# Minibinder substitutions at a PUA-like domain protein

The target is the rRNA small subunit methyltransferase F RNA-binding PUA-like domain-containing protein.

Target sequence: MEGEKNKMNIHFIKSSEKKRIIEQLNEQFGIESLPYLLIETGKEKIRAFSGSLSKEEISELSRTLNIEIIGQYLIKKEHDLRLSMDATQILSKQITKKVVEINEEELDLWLHGYDLPIKTERGTVILKYQSNFVGSGKSNCDKIINHVPKERRLKN

Starting binder: SRARLPDTPEGRAAVRAVRRALREFVAARDDPFLVGRAEERLLRALFDLVRAGADLSGNSLAPSTDNDPPEDSRRAAYIPLDDDGDEINPLRRR

Predicted starting complex, target first:
């Protein structure tokens, strides 16, 4: 009967914490809403699930199937909040702050995993090429540190 | 995997629905606008399969989104990276 213990790997974020996250995203990036069920993994990453399954249905499934990762990775909690590359795209309509526009040469470096030699304010910034957001980076005032996931980097 | 699957017409149909949903999820995984809906369909199909009598204990749902290192672990200079491109501390497994 030890297998009947409810040891869920899925940590749902409570409404009060969700409110604080949205307030911080608003301050940092102008984001006003996250219409998702939020799930925390590893104490620092927040994933979003937009499907019709309830918390109760997900919990029921997790008692019989080992669900280690669910939802789309959006946010990493650090000193400030980072947006994942995907988050910059699905939240693009709400992003109004901390946007750094880059040119084609900088985009090529970025997608190959290089830091960008761009001086801008300290903290997390969102990169934009023409009409497209292409992820976030961390500015140390002298350069923007690359956060493009290894899987998404160009290899050539 | 030690999945126990129902051997009924309904159970076999549910298995086929899961396989279809999984293929769609894999095909959509690099599209941030499609992947969420594909995941929803996969979870719903899995939920229906369990309700049809399947025992999925010992199996995991989570196609890896991490960039796993190459199988050759003797490349000591290789630095595994997470979803953000940050270095992964190999002693922190969470």
């Amino acid at each position: 009967m030890e297998g009947e213990k409810n040891k869920m790997n899925i940590h749902f974020i409570k409404s009060s914490e969700k409110k604080r996250i949205i307030e911080q995203l608003n301050e940092q990036f102008g984001i006003e809403s996250l219409p998702y069920l939020l799930i925390e993994t590893g104490k620092e990453k927040i994933r979003a699930f937009s499907g019709s399954l309830s918390k109760e249905e997900i919990s029921e499934l997790s008692r019989t199937l080992n669900i280690e990762i669910i939802g789309q990775y959006l946010i990493k909690k650090e000193h400030d909040l980072r947006l994942s590359m995907d988050a910059t795209q699905i939240l693009s309509k709400q992003i109004t702050k901390k946007v750094v526009e880059i040119n084609e040469e900088e985009l090529d470096l970025w997608l190959h995993g290089y830091d960008l030699p761009i001086k801008t304010e300290r903290g997390t910034v969102i990169l934009k090429y023409q009409s497209n957001f292409v992820g976030s980076g961390k500015s140390n005032c002298d350069k923007i540190i690359n956060h493009v996931p290894k899987e998404r980097r160009l290899k050539n | 995997s030690r999945a126990r699957l129902p051997d009924t017409p309904e159970g076999r149909a549910a298995v086929r629905a899961v396989r279809r949903a999984l293929r769609e999820f894999v095909a959509a995984r690099d599209d941030p606008f499609l992947v969420g809906r594909a995941e929803e369909r996969l979870l719903r199909a899995l939920f229906d399969l369990v309700r049809a009598g399947a025992d999925l204990s010992g199996n995991s749902l989570a196609p890896s989104t991490d960039n796993d290192p190459p199988e050759d672990s003797r490349r000591a200079a290789y630095i595994p990276l997470d979803d953000d491109g940050d270095e992964i501390n190999p002693l922190r497994r969470r």

All structures and changes in binding described here come from computation, not from measurement.

## Helix 2 and the following loop

Round 1. Binder Val50, in helix 2, rests against target Thr64. What does V50N do?

Result: The substitution is predicted to be harmful, so the starting binder remains the working design. No reliable pose emerges. A polar amide probably suits this spot less well than valine's nonpolar branches.

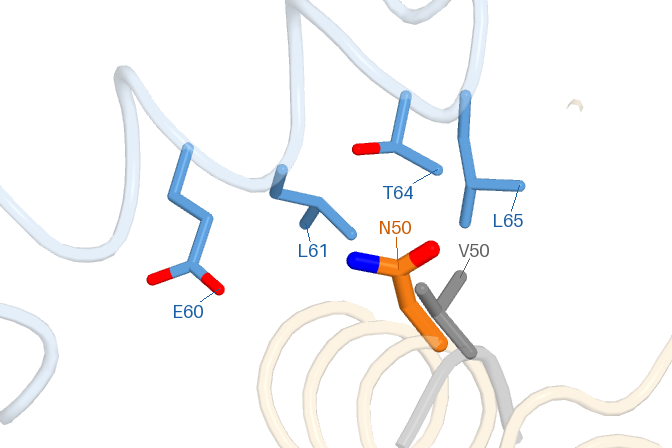
V50N near target Thr64 and Leu65, with the old side chain gray, the new one orange and target residues blue. The close-ups each come from a single predicted structure, whose polar contacts are dashed; the text goes by what most predictions agree on, which may be fewer bonds.

Round 2. Binder Thr65 lies in a loop, without lasting target contact. How does T65G fare?

Result: The predicted effect is neutral, and the substitution is dropped. The pose shifts, but glycine makes no lasting contact either, suggesting that this side chain contributes little.

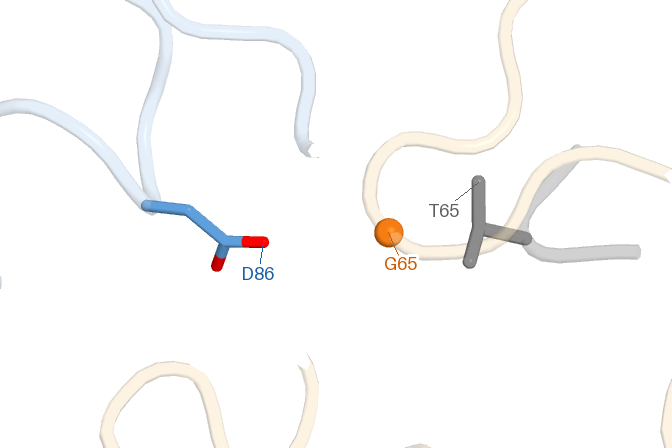
T65G near target Asp86, with the old binder overlaid on the new pose.

Round 3. Binder Pro63, in the same loop, also lacks a steady partner. What follows from P63L?

Result: The variant is far superior by the score and becomes the working design. In a shifted pose, Leu63 touches target Ile70 and forms a backbone hydrogen bond with target Ile69. Leucine has the backbone NH that proline lacks, which, along with its nonpolar side chain, may explain the gain.

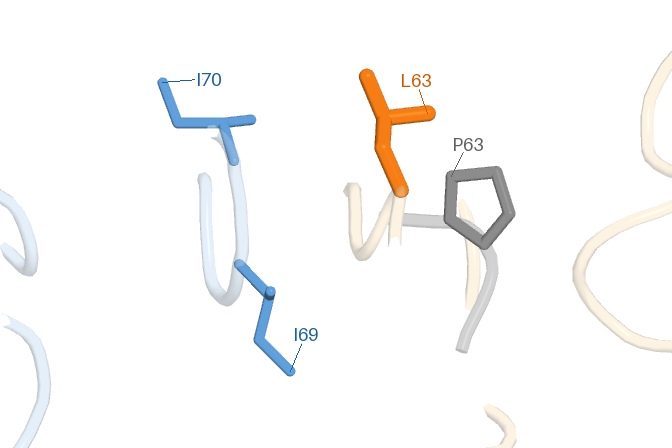
P63L beside target Ile69 and Ile70.

## Polar and nonpolar patches

Round 4. Binder Glu40, in helix 2, touches target Phe49 and hydrogen-bonds to target Ser50 and Ser52. Does E40D change anything?

Result: It is predicted to be harmless, without benefit, and is not kept. Asp40 lies against target Gly51 and still bonds to Ser52, so either acid seems able to serve this target loop.

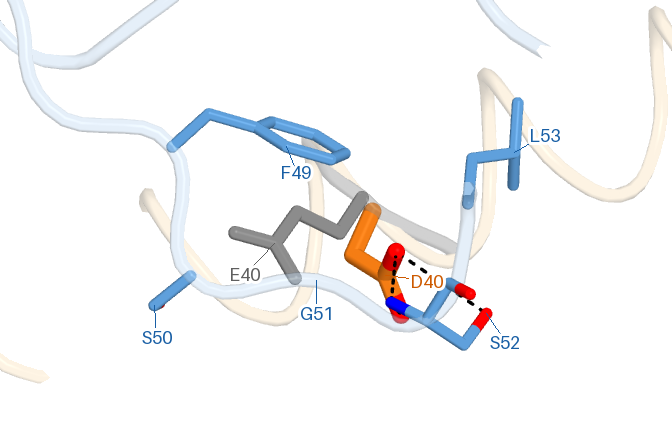
E40D beside target residues Phe49 through Leu53.

Round 5. In the binder's loops, Pro32 contacts target Gln72, Asp86 and Gln89, while Leu56 meets target Leu65. What comes of P32N/L56N?

Result: The pair is expected to reduce affinity greatly and is discarded. The complex cannot be modelled with confidence. Losing proline's rigidity, leucine's nonpolar contact or both could be responsible.

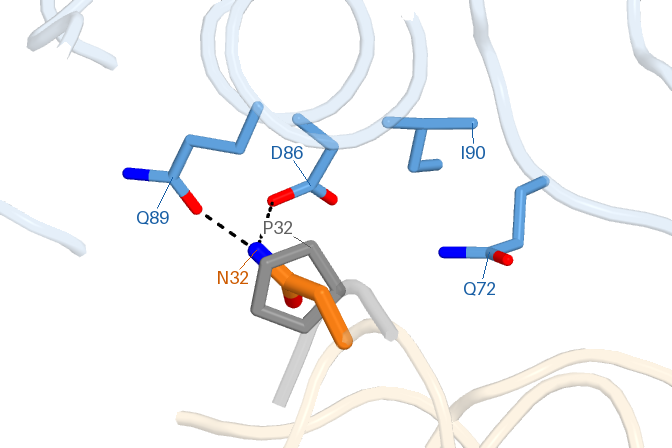
P32N near target Gln72, Asp86, Gln89 and Ile90.

Round 6. Binder Glu40 bonds to target Ser50 and Ser52. Binder Leu61, in the loop, touches target Leu65 and pairs with the target backbone at Asn66, Glu68 and Ile69. How does E40D/L61I compare?

Result: It is about level by the score, and the working design stands. Asp40 again holds target Ser52. Ile61 touches target Leu65 and Ile67 and keeps the backbone bonds to Asn66 and Glu68, apparently an adequate hydrophobic replacement.

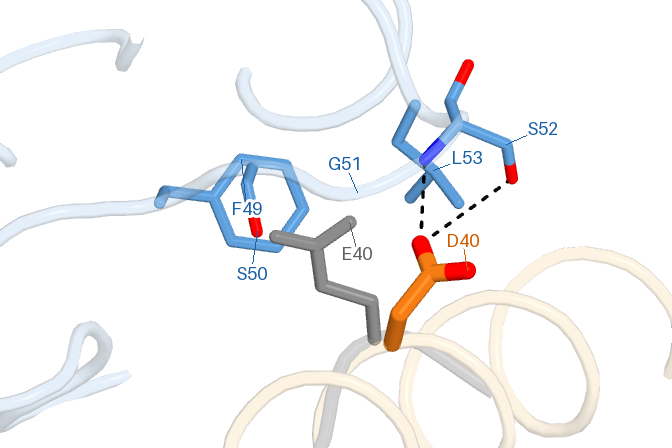
E40D with target Ser50, Gly51 and Ser52.

Round 7. On binder helix 2, Leu43 nestles against target Phe49, Leu53 and Ile70, and Phe47 lies on target Glu57 and Glu60. What does L43M/F47H do?

Result: The variant is a much poorer predicted binder and is set aside. Its placement is uncertain. Flexible methionine or more polar histidine may weaken the helix's hydrophobic face, but their effects cannot be separated.

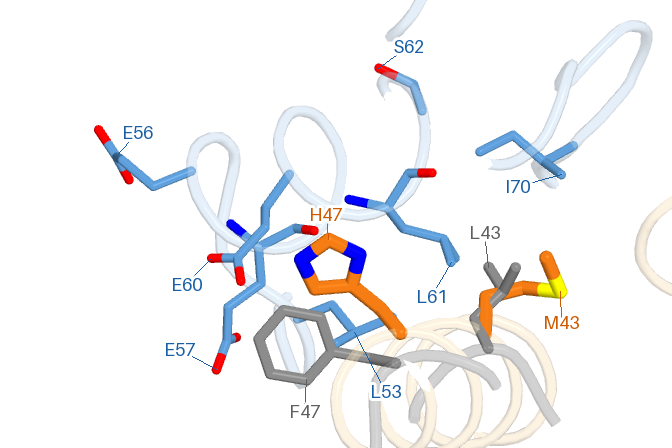
L43M/F47H overlaid on the earlier design's pose, near target Leu53, Glu57, Glu60 and Ile70.

## The loop along the target backbone

Round 8. Binder Asn59 makes a backbone hydrogen bond with target Asn66. Does N59Y matter?

Result: Predicted binding is essentially unchanged, and asparagine stays. Although the pose moves, Tyr59 makes the same bond, presumably because it needs only main-chain atoms.

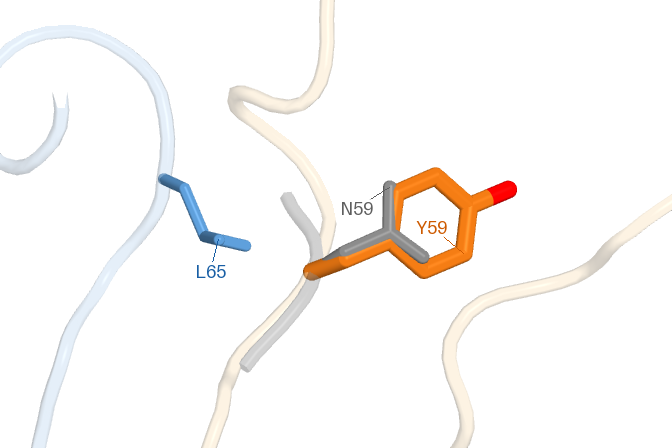
N59Y near target Leu65.

Round 9. Binder Ser60 hydrogen-bonds to target Asn66 and Glu68, while binder Leu61 touches target Leu65 and pairs with the nearby backbone. What happens with S60N/L61H?

Result: The predicted effect is negative, and neither substitution is kept. In a shifted pose, Asn60 lacks the hydrogen bond to target Glu68, and His61 still touches target Leu65 but lacks the backbone bond to Ile69. That bond also disappears harmlessly in round 6, so the Glu68 bond or histidine's polarity is the likelier explanation.

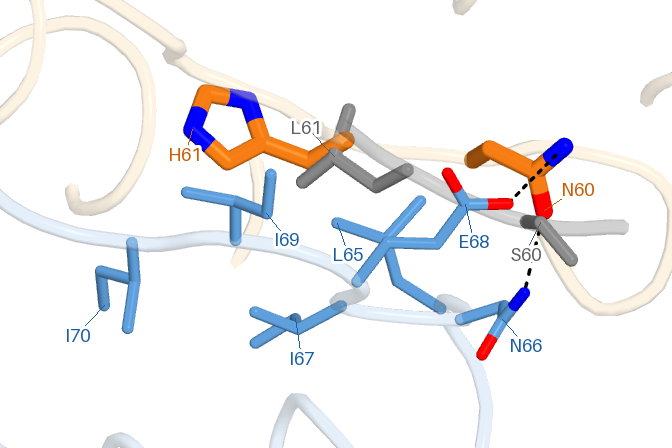
S60N/L61H along target residues Leu65 through Ile70.

Round 10. Binder Leu56 and Leu61 both lean on target Leu65. How does L56V/L61K fare?

Result: It is far inferior by the score and is rejected. There is no trustworthy pose to inspect. Shortening one side chain and charging the other plausibly disrupts the nonpolar cover over target Leu65.

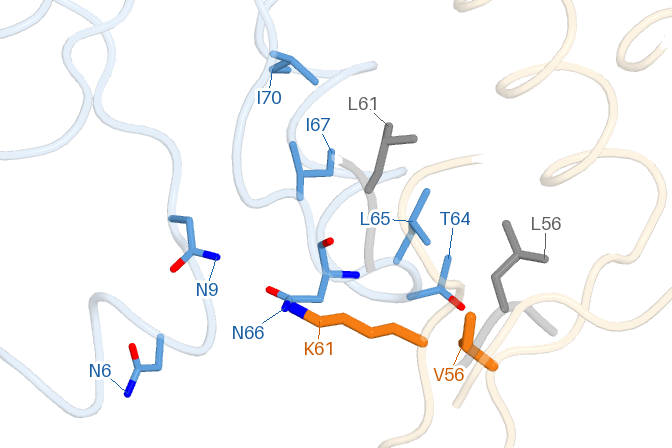
L56V/L61K overlaid on the earlier design's pose, near target Thr64, Leu65 and Ile67.

## Helix 2 and its flanking loops

Round 11. Binder Asp30, in a loop, has no steady partner, and binder Phe47 contacts target Glu57 and Glu60. What follows from D30S/F47L?

Result: The pair is expected to enhance affinity and joins the working design. The pose shifts, Ser30 grazes target Arg152, and Leu47 keeps both glutamate contacts while reaching target Leu61. A smaller hydrophobic residue may seat the helix better, though neither substitution is tested alone.

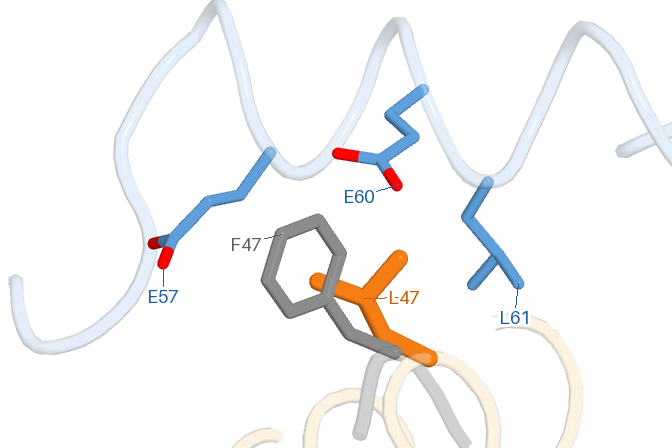
F47L beside target Glu57, Glu60 and Leu61.

Round 12. Binder Glu40 bonds to target Ser50 and Ser52, and binder Ala76, in a loop, just brushes target Glu68. What does E40N/A76Y do?

Result: The pair is predicted to be harmless but no help, and is left out. Asn40 bonds to the backbone of target Ser52, while Tyr76 finds no lasting contact. Hydrogen bonding may matter more than charge at binder position 40.

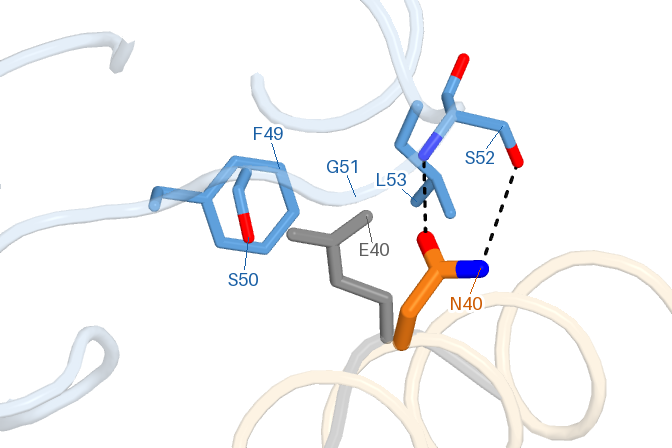
E40N beside target residues Phe49 through Leu53.

Round 13. Binder Glu40 still holds those target serines, and binder Ser64, in the loop, skims target Ile69. How does E40D/S64P compare?

Result: This is a better predicted binder and becomes the working design. Asp40 bonds to target Ser52 and the Leu53 backbone, Pro64 only skims target Ile69, and binder Pro69 gains contact with target Tyr73. Since E40D alone is neutral in an earlier design, loop stiffening by proline is a plausible contributor, but S64P is never isolated.

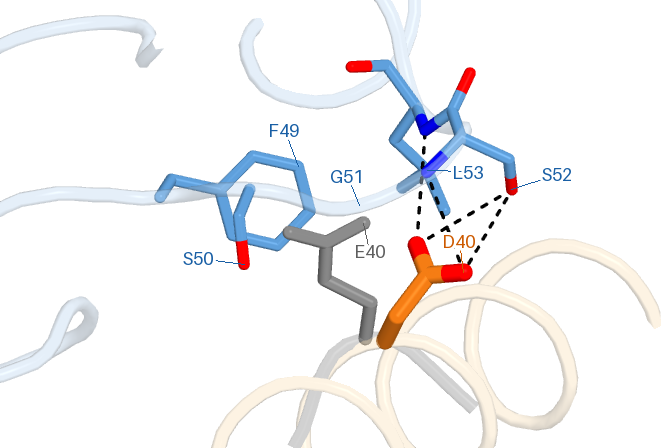
E40D with target Phe49, Gly51, Ser52 and Leu53.

Round 14. Binder Asp40 bonds to target Ser52 and Leu53. Binder Asn67, in the loop, bonds to target Ser84 and the backbone of Tyr73, Met85 and Asp86. What comes of D40N/N67Y?

Result: The pair is predicted to be harmful and is dropped. Asn40 preserves its position's hydrogen bonds, whereas Tyr67 merely rests on target Glu151. The lost network of binder Asn67 is the likelier cause, although both positions change together.

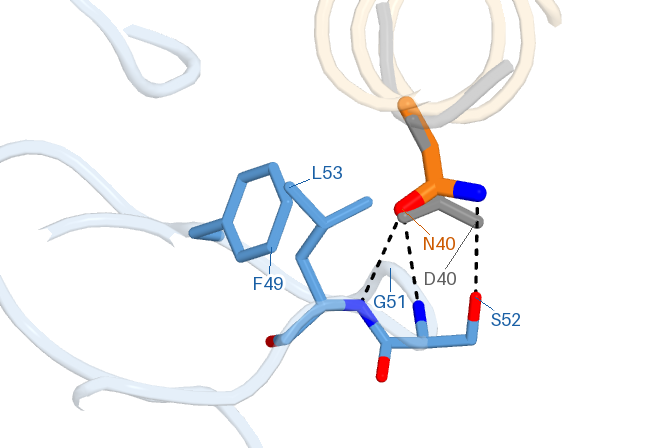
D40N near target Phe49, Gly51, Ser52 and Leu53.

Round 15. Binder Leu47 contacts target Glu57 and Glu60, and binder Asp68, in the loop, forms a salt bridge with target Arg47. What happens with L47Y/D68N?

Result: The variant is inferior by the score, so the working design stands. Tyr47 adds a hydrogen bond to target Glu60, but neutral Asn68 cannot form the salt bridge. Binder Glu71 and Asp72 also lose bridges to target Lys45 and Arg47, respectively. Weaker charge pairing may outweigh the new bond, though tyrosine could contribute to the loss.

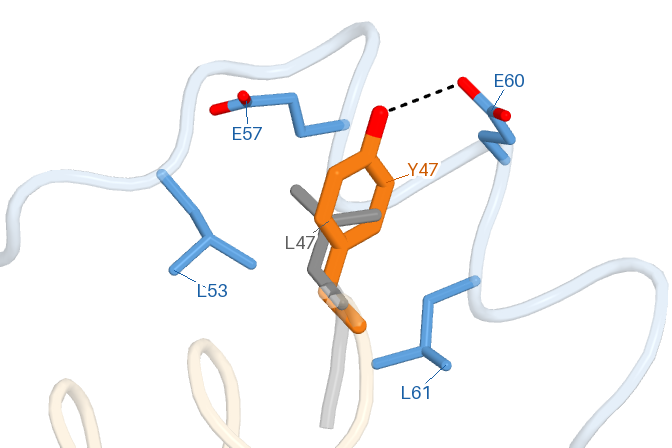
L47Y near target Leu53, Glu57, Glu60 and Leu61.

## The whole interface

The best design comes from round 13 and carries D30S/E40D/F47L/P63L/S64P. It is a far better predicted binder than the start, with a confidently modelled interface.

Final binder: SRARLPDTPEGRAAVRAVRRALREFVAARSDPFLVGRAEDRLLRALLDLVRAGADLSGNSLALPTDNDPPEDSRRAAYIPLDDDGDEINPLRRR

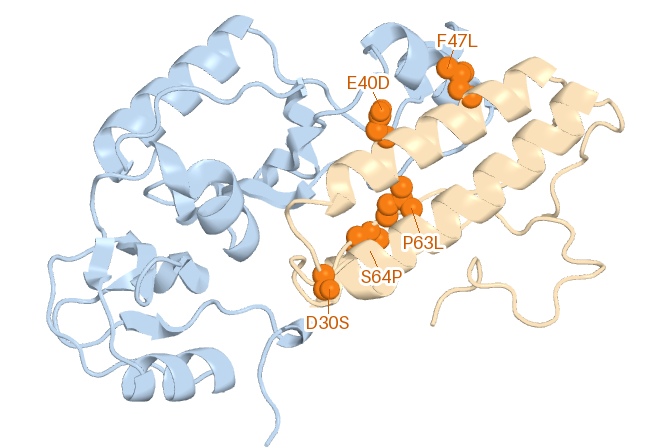
The final complex, with the target pale blue, the binder pale orange and side chains that differ from the start as orange spheres.

## What this target wants

The predictions favor a nonpolar face on binder helix 2, with Leu43 against target Phe49, Leu53 and Ile70, leucine at 47 and valine at 50. Binder position 40 needs a hydrogen-bonding partner for target Ser52, and aspartate, glutamate and asparagine all appear acceptable.

In the following binder loop, they favor hydrophobic residues at 56 and 61 around target Leu65, and leucine at 63, whose backbone pairs with target Ile69. The best design also keeps binder Pro32 against target Asp86 and Gln89, Ser60 and Asn67 for hydrogen bonds, Pro64 in the loop, and acids at 68, 71 and 72 facing target Lys45 and Arg47.

The predictions argue against polar or charged replacements at the nonpolar contacts, proline at binder position 63, a bulky ring at 67 and loss of charge at 68. Apart from positions 50 and 63, these warnings rest on paired substitutions and are less certain for any single residue.